The target is a DUF930 domain-containing protein from Microvirga, possibly a single domain of it: MEKSLDRLEPVTRMMEICGIKAGEELRRERAYKAVNRVVVDAIEAPEIDNNVVAGTGGAFRHKGHWYQLQFECTLTEDQRSAVSVDFVVGDEIPEAQWEDYGLWK

The starting design is an 82-residue minibinder: MTLEEKLKIIKEYQEKYIEIFDNSGMPISSGHLALPEYFSKEELEKAFKIVDEIKKDYPEVYEKLKKNQFIKDLEYAKIIFQ

A model of the two together, with the target as the first chain:
Amino acid sequence: MEKSLDRLEPVTRMMEICGIKAGEELRRERAYKAVNRVVVDAIEAPEIDNNVVAGTGGAFRHKGHWYQLQFECTLTEDQRSAVSVDFVVGDEIPEAQWEDYGLWK
Amino acid sequence: MTLEEKLKIIKEYQEKYIEIFDNSGMPISSGHLALPEYFSKEELEKAFKIVDEIKKDYPEVYEKLKKNQFIKDLEYAKIIFQ
């Protein structure tokens, strides 16, 4: 999985890695067990500082609806693996806004 | 192939893709890694070609399409798997 991402630009790779890890952490909570997609830059691009990716403009899909995600993702020093993700679940994103954020129905 | 026909094919692929996520209980939050598991190489190459043709011949349409996460996933998959 991580090796397949090596061809991506570093910032894109870090965001994809963090999205995968955020989905794993969300699914540990019973309320979000069915999360099947995270897009860390849906509403707004995250800030990247060394090996930390943090933002308030992520989104995740749970049971056919999208929700705003605030997150802080720490990667390994080589930026090819996620160490941790802390997150805060935000409001459901109204369906009228999904297309503008690139999110599918 | 007309622009309308190209967009219809992309929409059909996107509908299949969404159904896979919603019905399969997929454990990975990144769609580009799922694409080769659920679409044949031939299907993916067709989708890549169609998106490339829209980008080349209809750049104003492409600018709207590239915001869509399915289109982004296809383009990332092209980089990774082609």
């Amino acid at each position: 999985m991580e090796k397949s991402l090596d061809r991506l630009e570093p910032v894109t790779r870090m965001m994809e890695i963090c999205g995968i890890k955020a989905g794993e952490e969300l699914r540990r909570e019973r309320a979000y067990k069915a999360v099947n997609r995270v897009v860390v830059d849906a509403i707004e691009a995250p800030e990247i500082d060394n090996n930390v990716v943090a933002g308030t403009g992520g989104a995740f899909r749970h049971k056919g609806h999208w929700y705003q995600l605030q997150f802080e993702c720490t990667l390994t020093e080589d930026q090819r693996s996620a160490v941790s993700v802390d997150f805060v679940v935000g409001d459901e994103i109204p369906e009228a806004q999904w297309e503008d954020y690139g999110l599918w129905k | 192939m007309t622009l309308e026909e190209k967009l219809k094919i992309i929409k059909e692929y996107q509908e299949k893709y969404i159904e896979i996520f919603d019905n399969s209980g997929m454990p990975i939050s990144s769609g580009h890694l799922a694409l080769p598991e659920y679409f044949s190489k031939e299907e993916l190459e067709k989708a890549f070609k169609i998106v490339d043709e829209i980008k080349k011949d209809y750049p104003e349409v492409y600018e709207k399409l590239k915001k869509n996460q399915f289109i982004k996933d296809l383009e990332y998959a092209k980089i990774i798997f082609q």

The binder's first helix lays Y17, I18 and F21 against target W104, while D22 bonds to target N36 and R61. Binder S29, S30, H32 and L33 cover target M1, L5, E16 and I20. From the binder's fifth helix, Q69 reaches target V39, G102 and W104, D73 pairs with target R37, and Y76, I79 and I80 line the surface around target L8.

All structures and binding effects here are inferred by computation, not observed. Substitutions are in the binder, and each mutant is built on and compared with the reference, the best design so far.

Problem: What does M26H/Q69H/I80L do to the starting design?

Solution: It is predicted to be deleterious. H69 gains a hydrogen bond to the target's Y101 backbone but leaves R37 and W104. L80 loses isoleucine's contacts with target S4, R7 and L8, and position 26 has no steady partner either way. The loosening around L8 may be the cost, though no substitution is isolated.

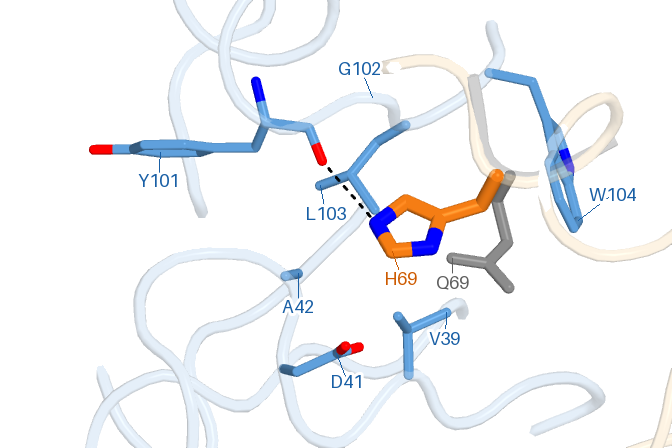
Q69H near target V39, Y101, G102 and W104, with the old side chain gray, the new one orange and target residues blue. Each close-up shows one of several predicted models, with close polar atoms joined by dashes; the text counts only contacts that most of the models share.

Problem: How does P27D, in a binder loop, fare?

Solution: The predicted effect is neutral. Proline only grazes target R27, whereas aspartate forms a salt bridge with it. Hydrogen bonds from binder S30 to target E16 and binder I79 to target R7 disappear, perhaps cancelling the gain.

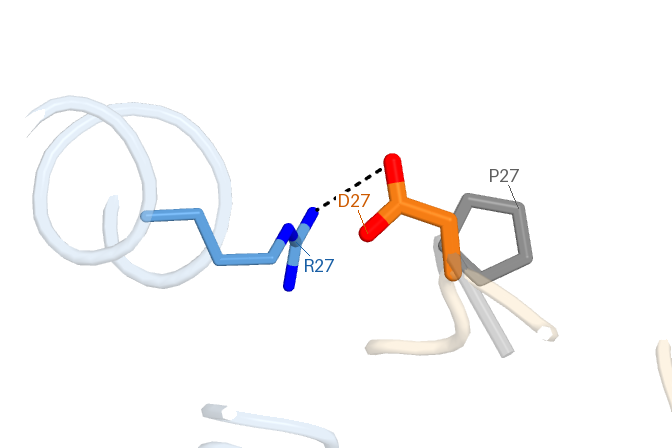
P27D beside target R27.

Problem: What follows from D22N/G31A/F70N?

Solution: Predicted affinity is lower. Uncharged N22 trades the salt bridge to target R61 for a hydrogen bond and lets go of target N36. A31, like glycine, only brushes target R37, and N70 loses a faint contact with target W104. The missing charge is a plausible cause, but the three changes cannot be separated.

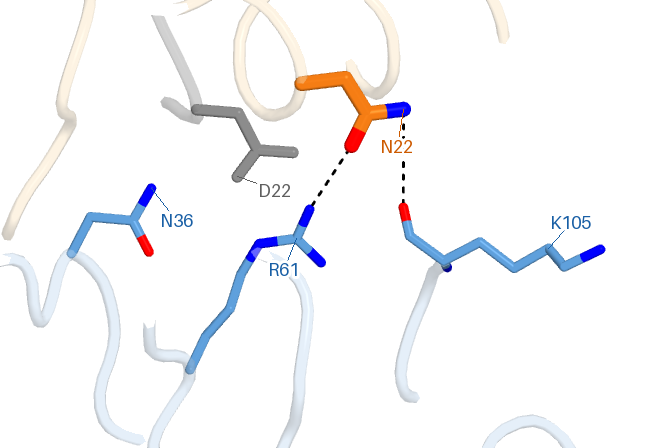
D22N with target N36, R61 and K105.

Problem: What happens when Y76F removes a hydroxyl from the fifth helix?

Solution: It is predicted to be neutral. The ring still rests against target T12 and E16, though no longer L8, suggesting that the hydroxyl contributes little.

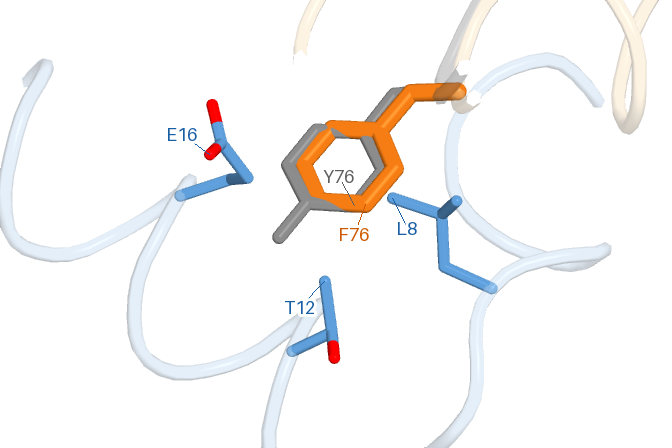
Y76F with target L8, T12 and E16.

Problem: And Y76K at the same position?

Solution: Predicted affinity is higher, and this mutant becomes the reference. Lysine keeps tyrosine's contact with target L8 and adds a salt bridge to target E16. A long aliphatic stem with a positive tip probably suits this partly greasy, partly acidic patch, despite the like charge of target R37 nearby.

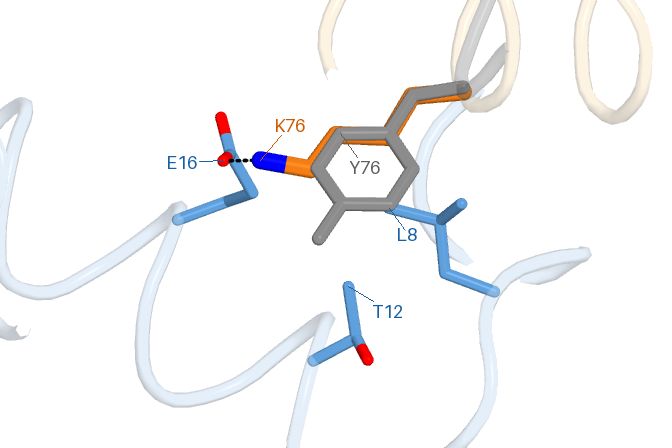
Y76K with target L8, T12 and E16.

Problem: What does Q69H/F70Q do?

Solution: The pair is predicted to be beneficial and is carried forward. H69 keeps the backbone hydrogen bond to target G102 and now lies against that residue as well as V39. It leaves target W104, but Q70 settles against that ring, which F70 scarcely reached. This sharing of the surface may explain why Q69H fares differently here than in the first mutant.

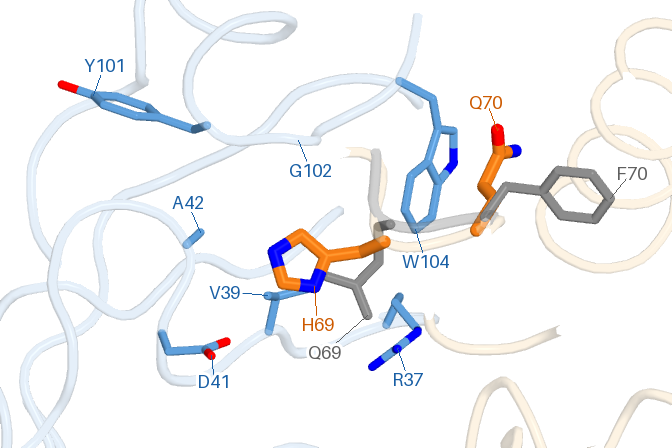
Q69H and F70Q near target V39, G102 and W104.

Problem: How does S29L/H32A/K66L compare with the reference?

Solution: Predicted affinity is much higher, making this the new reference. S29 only skimmed target I20, whereas L29 nestles among target G23, E24, R27 and N36, where leucine can cover the nonpolar stems of polar side chains. A32 gives up histidine's hydrogen bond to target E16, and position 66 stays off the interface. L29 is the likeliest contributor, though it is not tested alone.

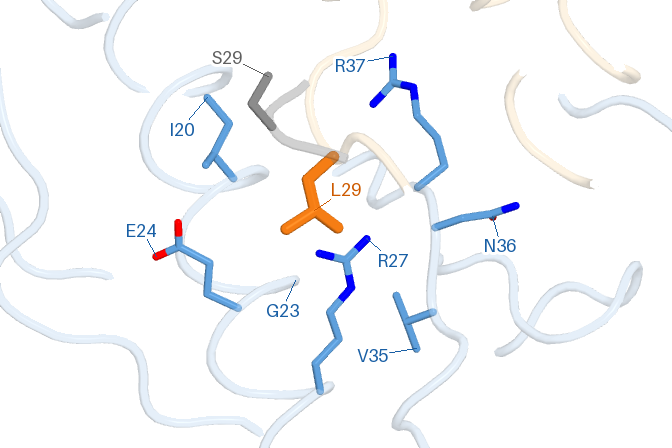
S29L among target I20, G23, E24, R27 and N36.

Problem: What is the effect of L29E/I79S?

Solution: It is predicted to be deleterious. E29 leaves leucine's site, possibly repelled by target E24, and only brushes target M1 and I20. Small, polar S79 retains little of isoleucine's contact with target R7 and L8. Either loss of hydrophobic cover could matter.

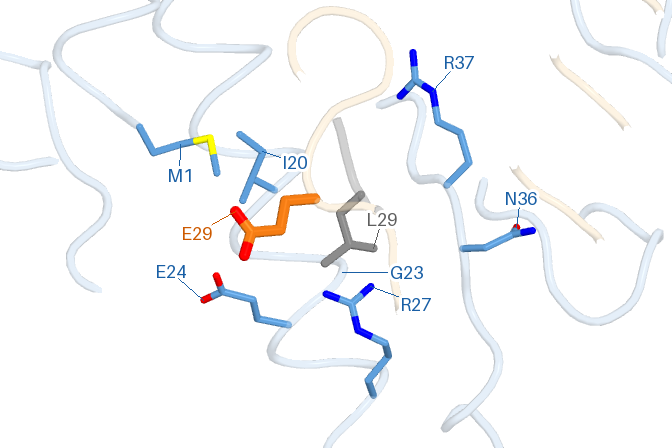
L29E with target M1, I20, E24 and R27.

Problem: What about L29P/K67A/Q82K?

Solution: Predicted affinity falls. Proline meets target M1 and I20 instead of the patch around E24 and R27. Position 67 remains marginal to the interface, and K82 preserves the backbone hydrogen bond to target R7, so the change at 29 is the main suspect.

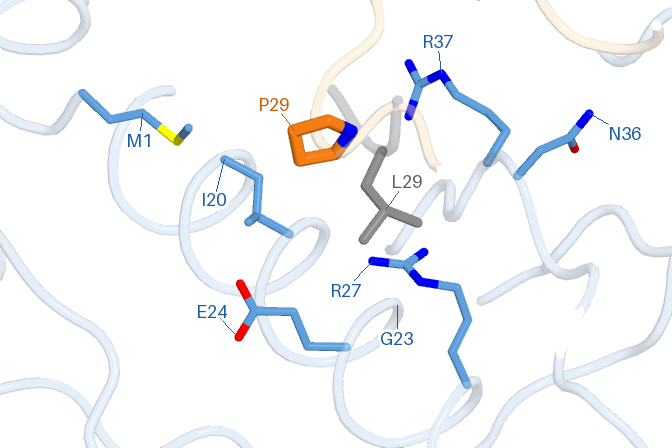
L29P with target M1, I20, E24 and R27.

Problem: How does L29K/D73Y fare?

Solution: It is predicted to be strongly deleterious. The modelled placement is too uncertain for new contacts to be read. The mutant removes both the leucine beside target R27 and the aspartate paired with target R37, and either could be responsible.

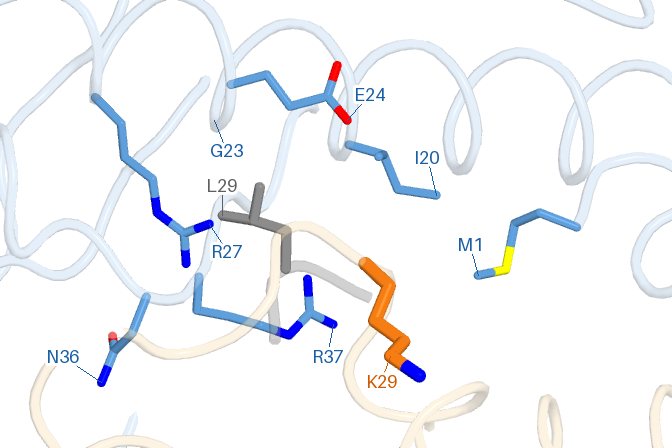
L29K, laid onto the earlier design's pose, near target E24, R27 and N36.

Problem: What does F21Q/K76L change?

Solution: The predicted effect is neutral, so the reference stands. Q21 keeps the backbone hydrogen bond to target N36 and adds closer contact with it. L76 loses the salt bridge but lies against target T12 and E16. Either that bridge is dispensable here or Q21 compensates.

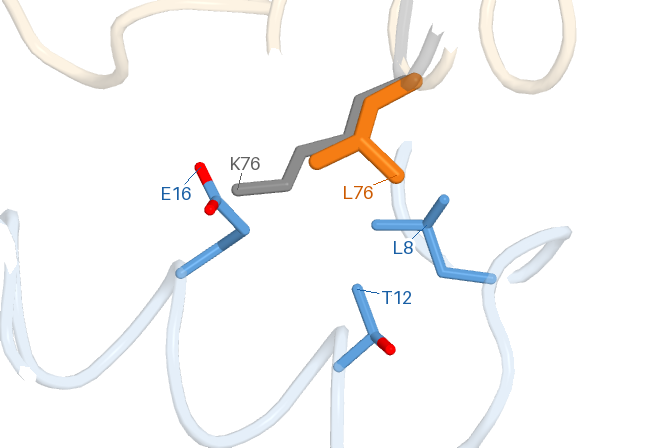
K76L with target L8, T12 and E16.

Problem: What comes of A32K in the second helix?

Solution: Predicted affinity is lower. Lysine forms a salt bridge with target E16, which alanine hardly reached, but binder L29 loses contact with target E24. Since E16 already pairs with binder K76 in the reference, another cation may add little while its bulk disturbs the neighbouring loop.

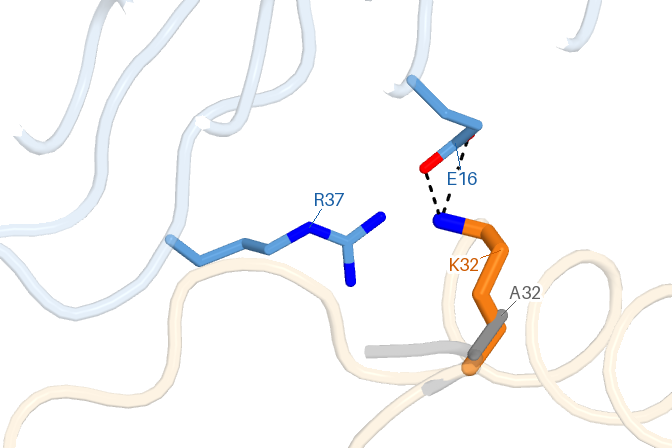
A32K with target E16 and R37.

Problem: How does N68F/K76A compare?

Solution: Predicted affinity drops sharply. A76 is too short to replace lysine's contacts with target L8, T12 and E16. F68 meets target E99, whereas asparagine hovered near G102 and L103, and binder K72 gains a salt bridge to target D41. Emptying the site at 76 is a likely cost, although F68 may share the blame.

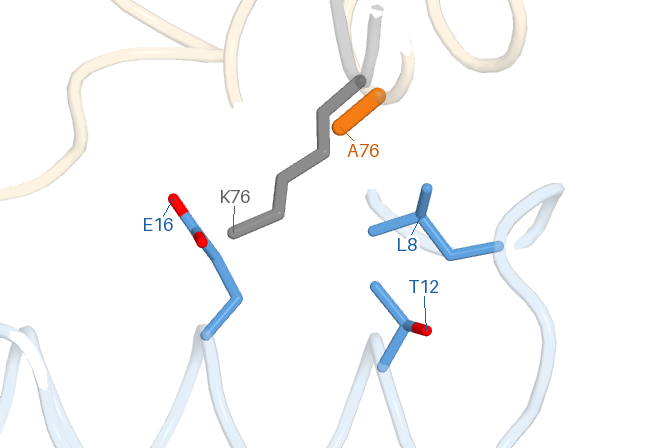
K76A with target L8, T12 and E16.

Problem: What results from Y17L/H69Q/K76L?

Solution: The combination is predicted to be deleterious. In the reference, Y17 hydrogen-bonds to target R37 and leans on target W104, while L17 does neither. Q69 regains W104 and keeps the backbone bond to target G102, and L76 retains only target T12. K76L was tolerated alongside F21Q, so suspicion falls more on the other two.

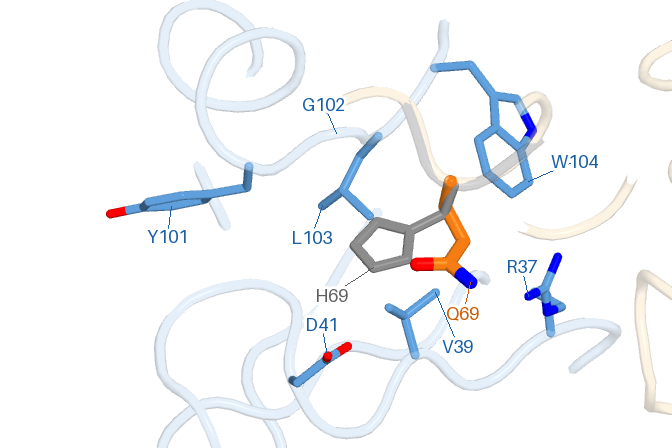
H69Q near target V39, G102 and W104.

Problem: What does L33Q/Q70I do?

Solution: It is predicted to be neutral and is not kept. Q33 stays against target L5 but loses M1, and I70 covers target W104 as glutamine did. Both positions seem to accept polar or nonpolar side chains.

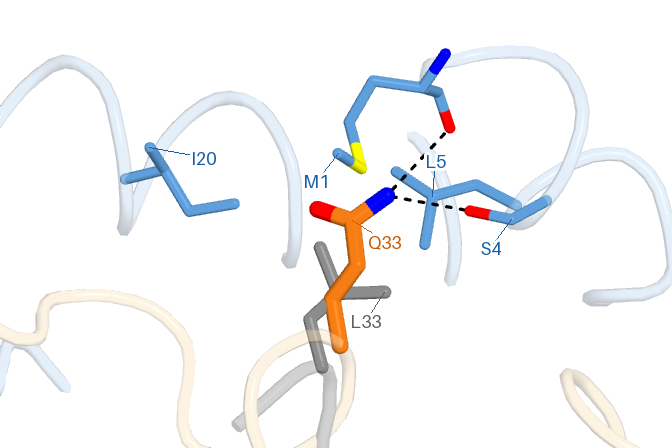
L33Q with target M1, S4, L5 and I20.

Problem: What is the effect of Y17L on its own?

Solution: It is predicted to be strongly deleterious. Leucine touches target W104 here but cannot hydrogen-bond to target R37. Binder Q14 and F21 close in on W104, while Q70 leaves it and H69 loses target V39 and its backbone bond to G102. Tyrosine therefore seems to organize this corner, although the contacts do not clearly explain why the triple mutant containing Y17L suffers less.

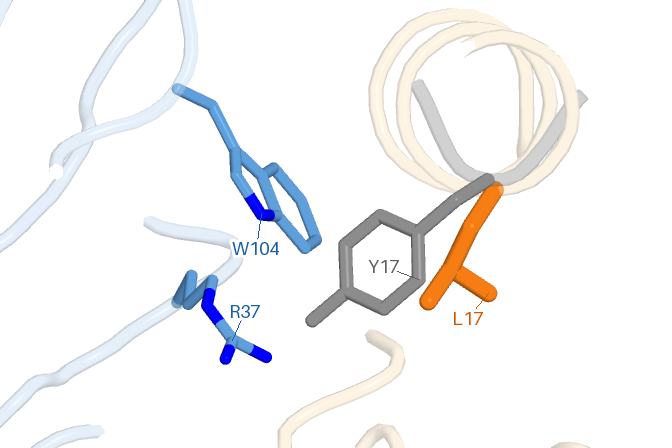
Y17L with target R37 and W104.

Problem: How does P27W/S30N fare?

Solution: Predicted affinity is about the same, and the reference is retained. W27 lies against target R27 and N36, where proline made a backbone bond to R27. N30 exchanges serine's hydrogen bond to target E16 for one to the V38 backbone. Binder L29 loses target G23, E24 and R27, so the new contacts, including several around target M1, appear to replace old ones without a net gain.

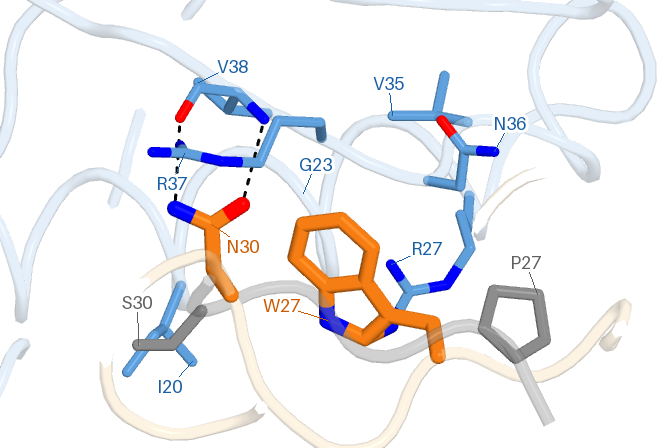
P27W and S30N near target I20, R27, N36 and V38.

The best design carries S29L/H32A/K66L/Q69H/F70Q/Y76K, and its predicted affinity is far higher than at the start: MTLEEKLKIIKEYQEKYIEIFDNSGMPILSGALALPEYFSKEELEKAFKIVDEIKKDYPEVYEKLLKNHQIKDLEKAKIIFQ

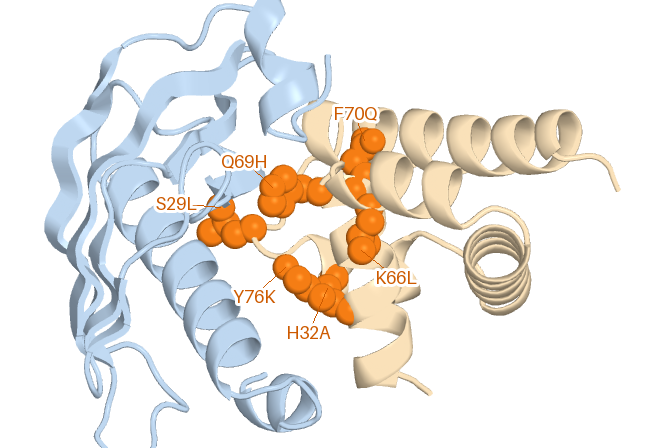
The final complex, with the target pale blue, the binder pale orange and side chains that differ from the start as orange spheres.

The predictions favor tyrosine at binder position 17, spanning target R37 and W104, with H69 and Q70 covering the nearby V39, G102 and W104. They favor leucine at 29 against target G23, E24, R27 and N36, together with a small residue at 32. Position 76 does best with lysine, which reaches both target L8 and E16, though other large side chains can serve. On evidence from combined substitutions only, the aspartates at 22 and 73 are worth keeping opposite target R61 and R37, as are the isoleucines at 79 and 80 beside target L8. Positions 27, 30, 33 and 70 appear more forgiving.

The same predictions argue against leucine at 17 and lysine at 32 and, less directly, against a charge or proline at 29 and alanine at 76. An added salt bridge is not reliably a gain on this target, particularly when existing contacts are lost as it forms.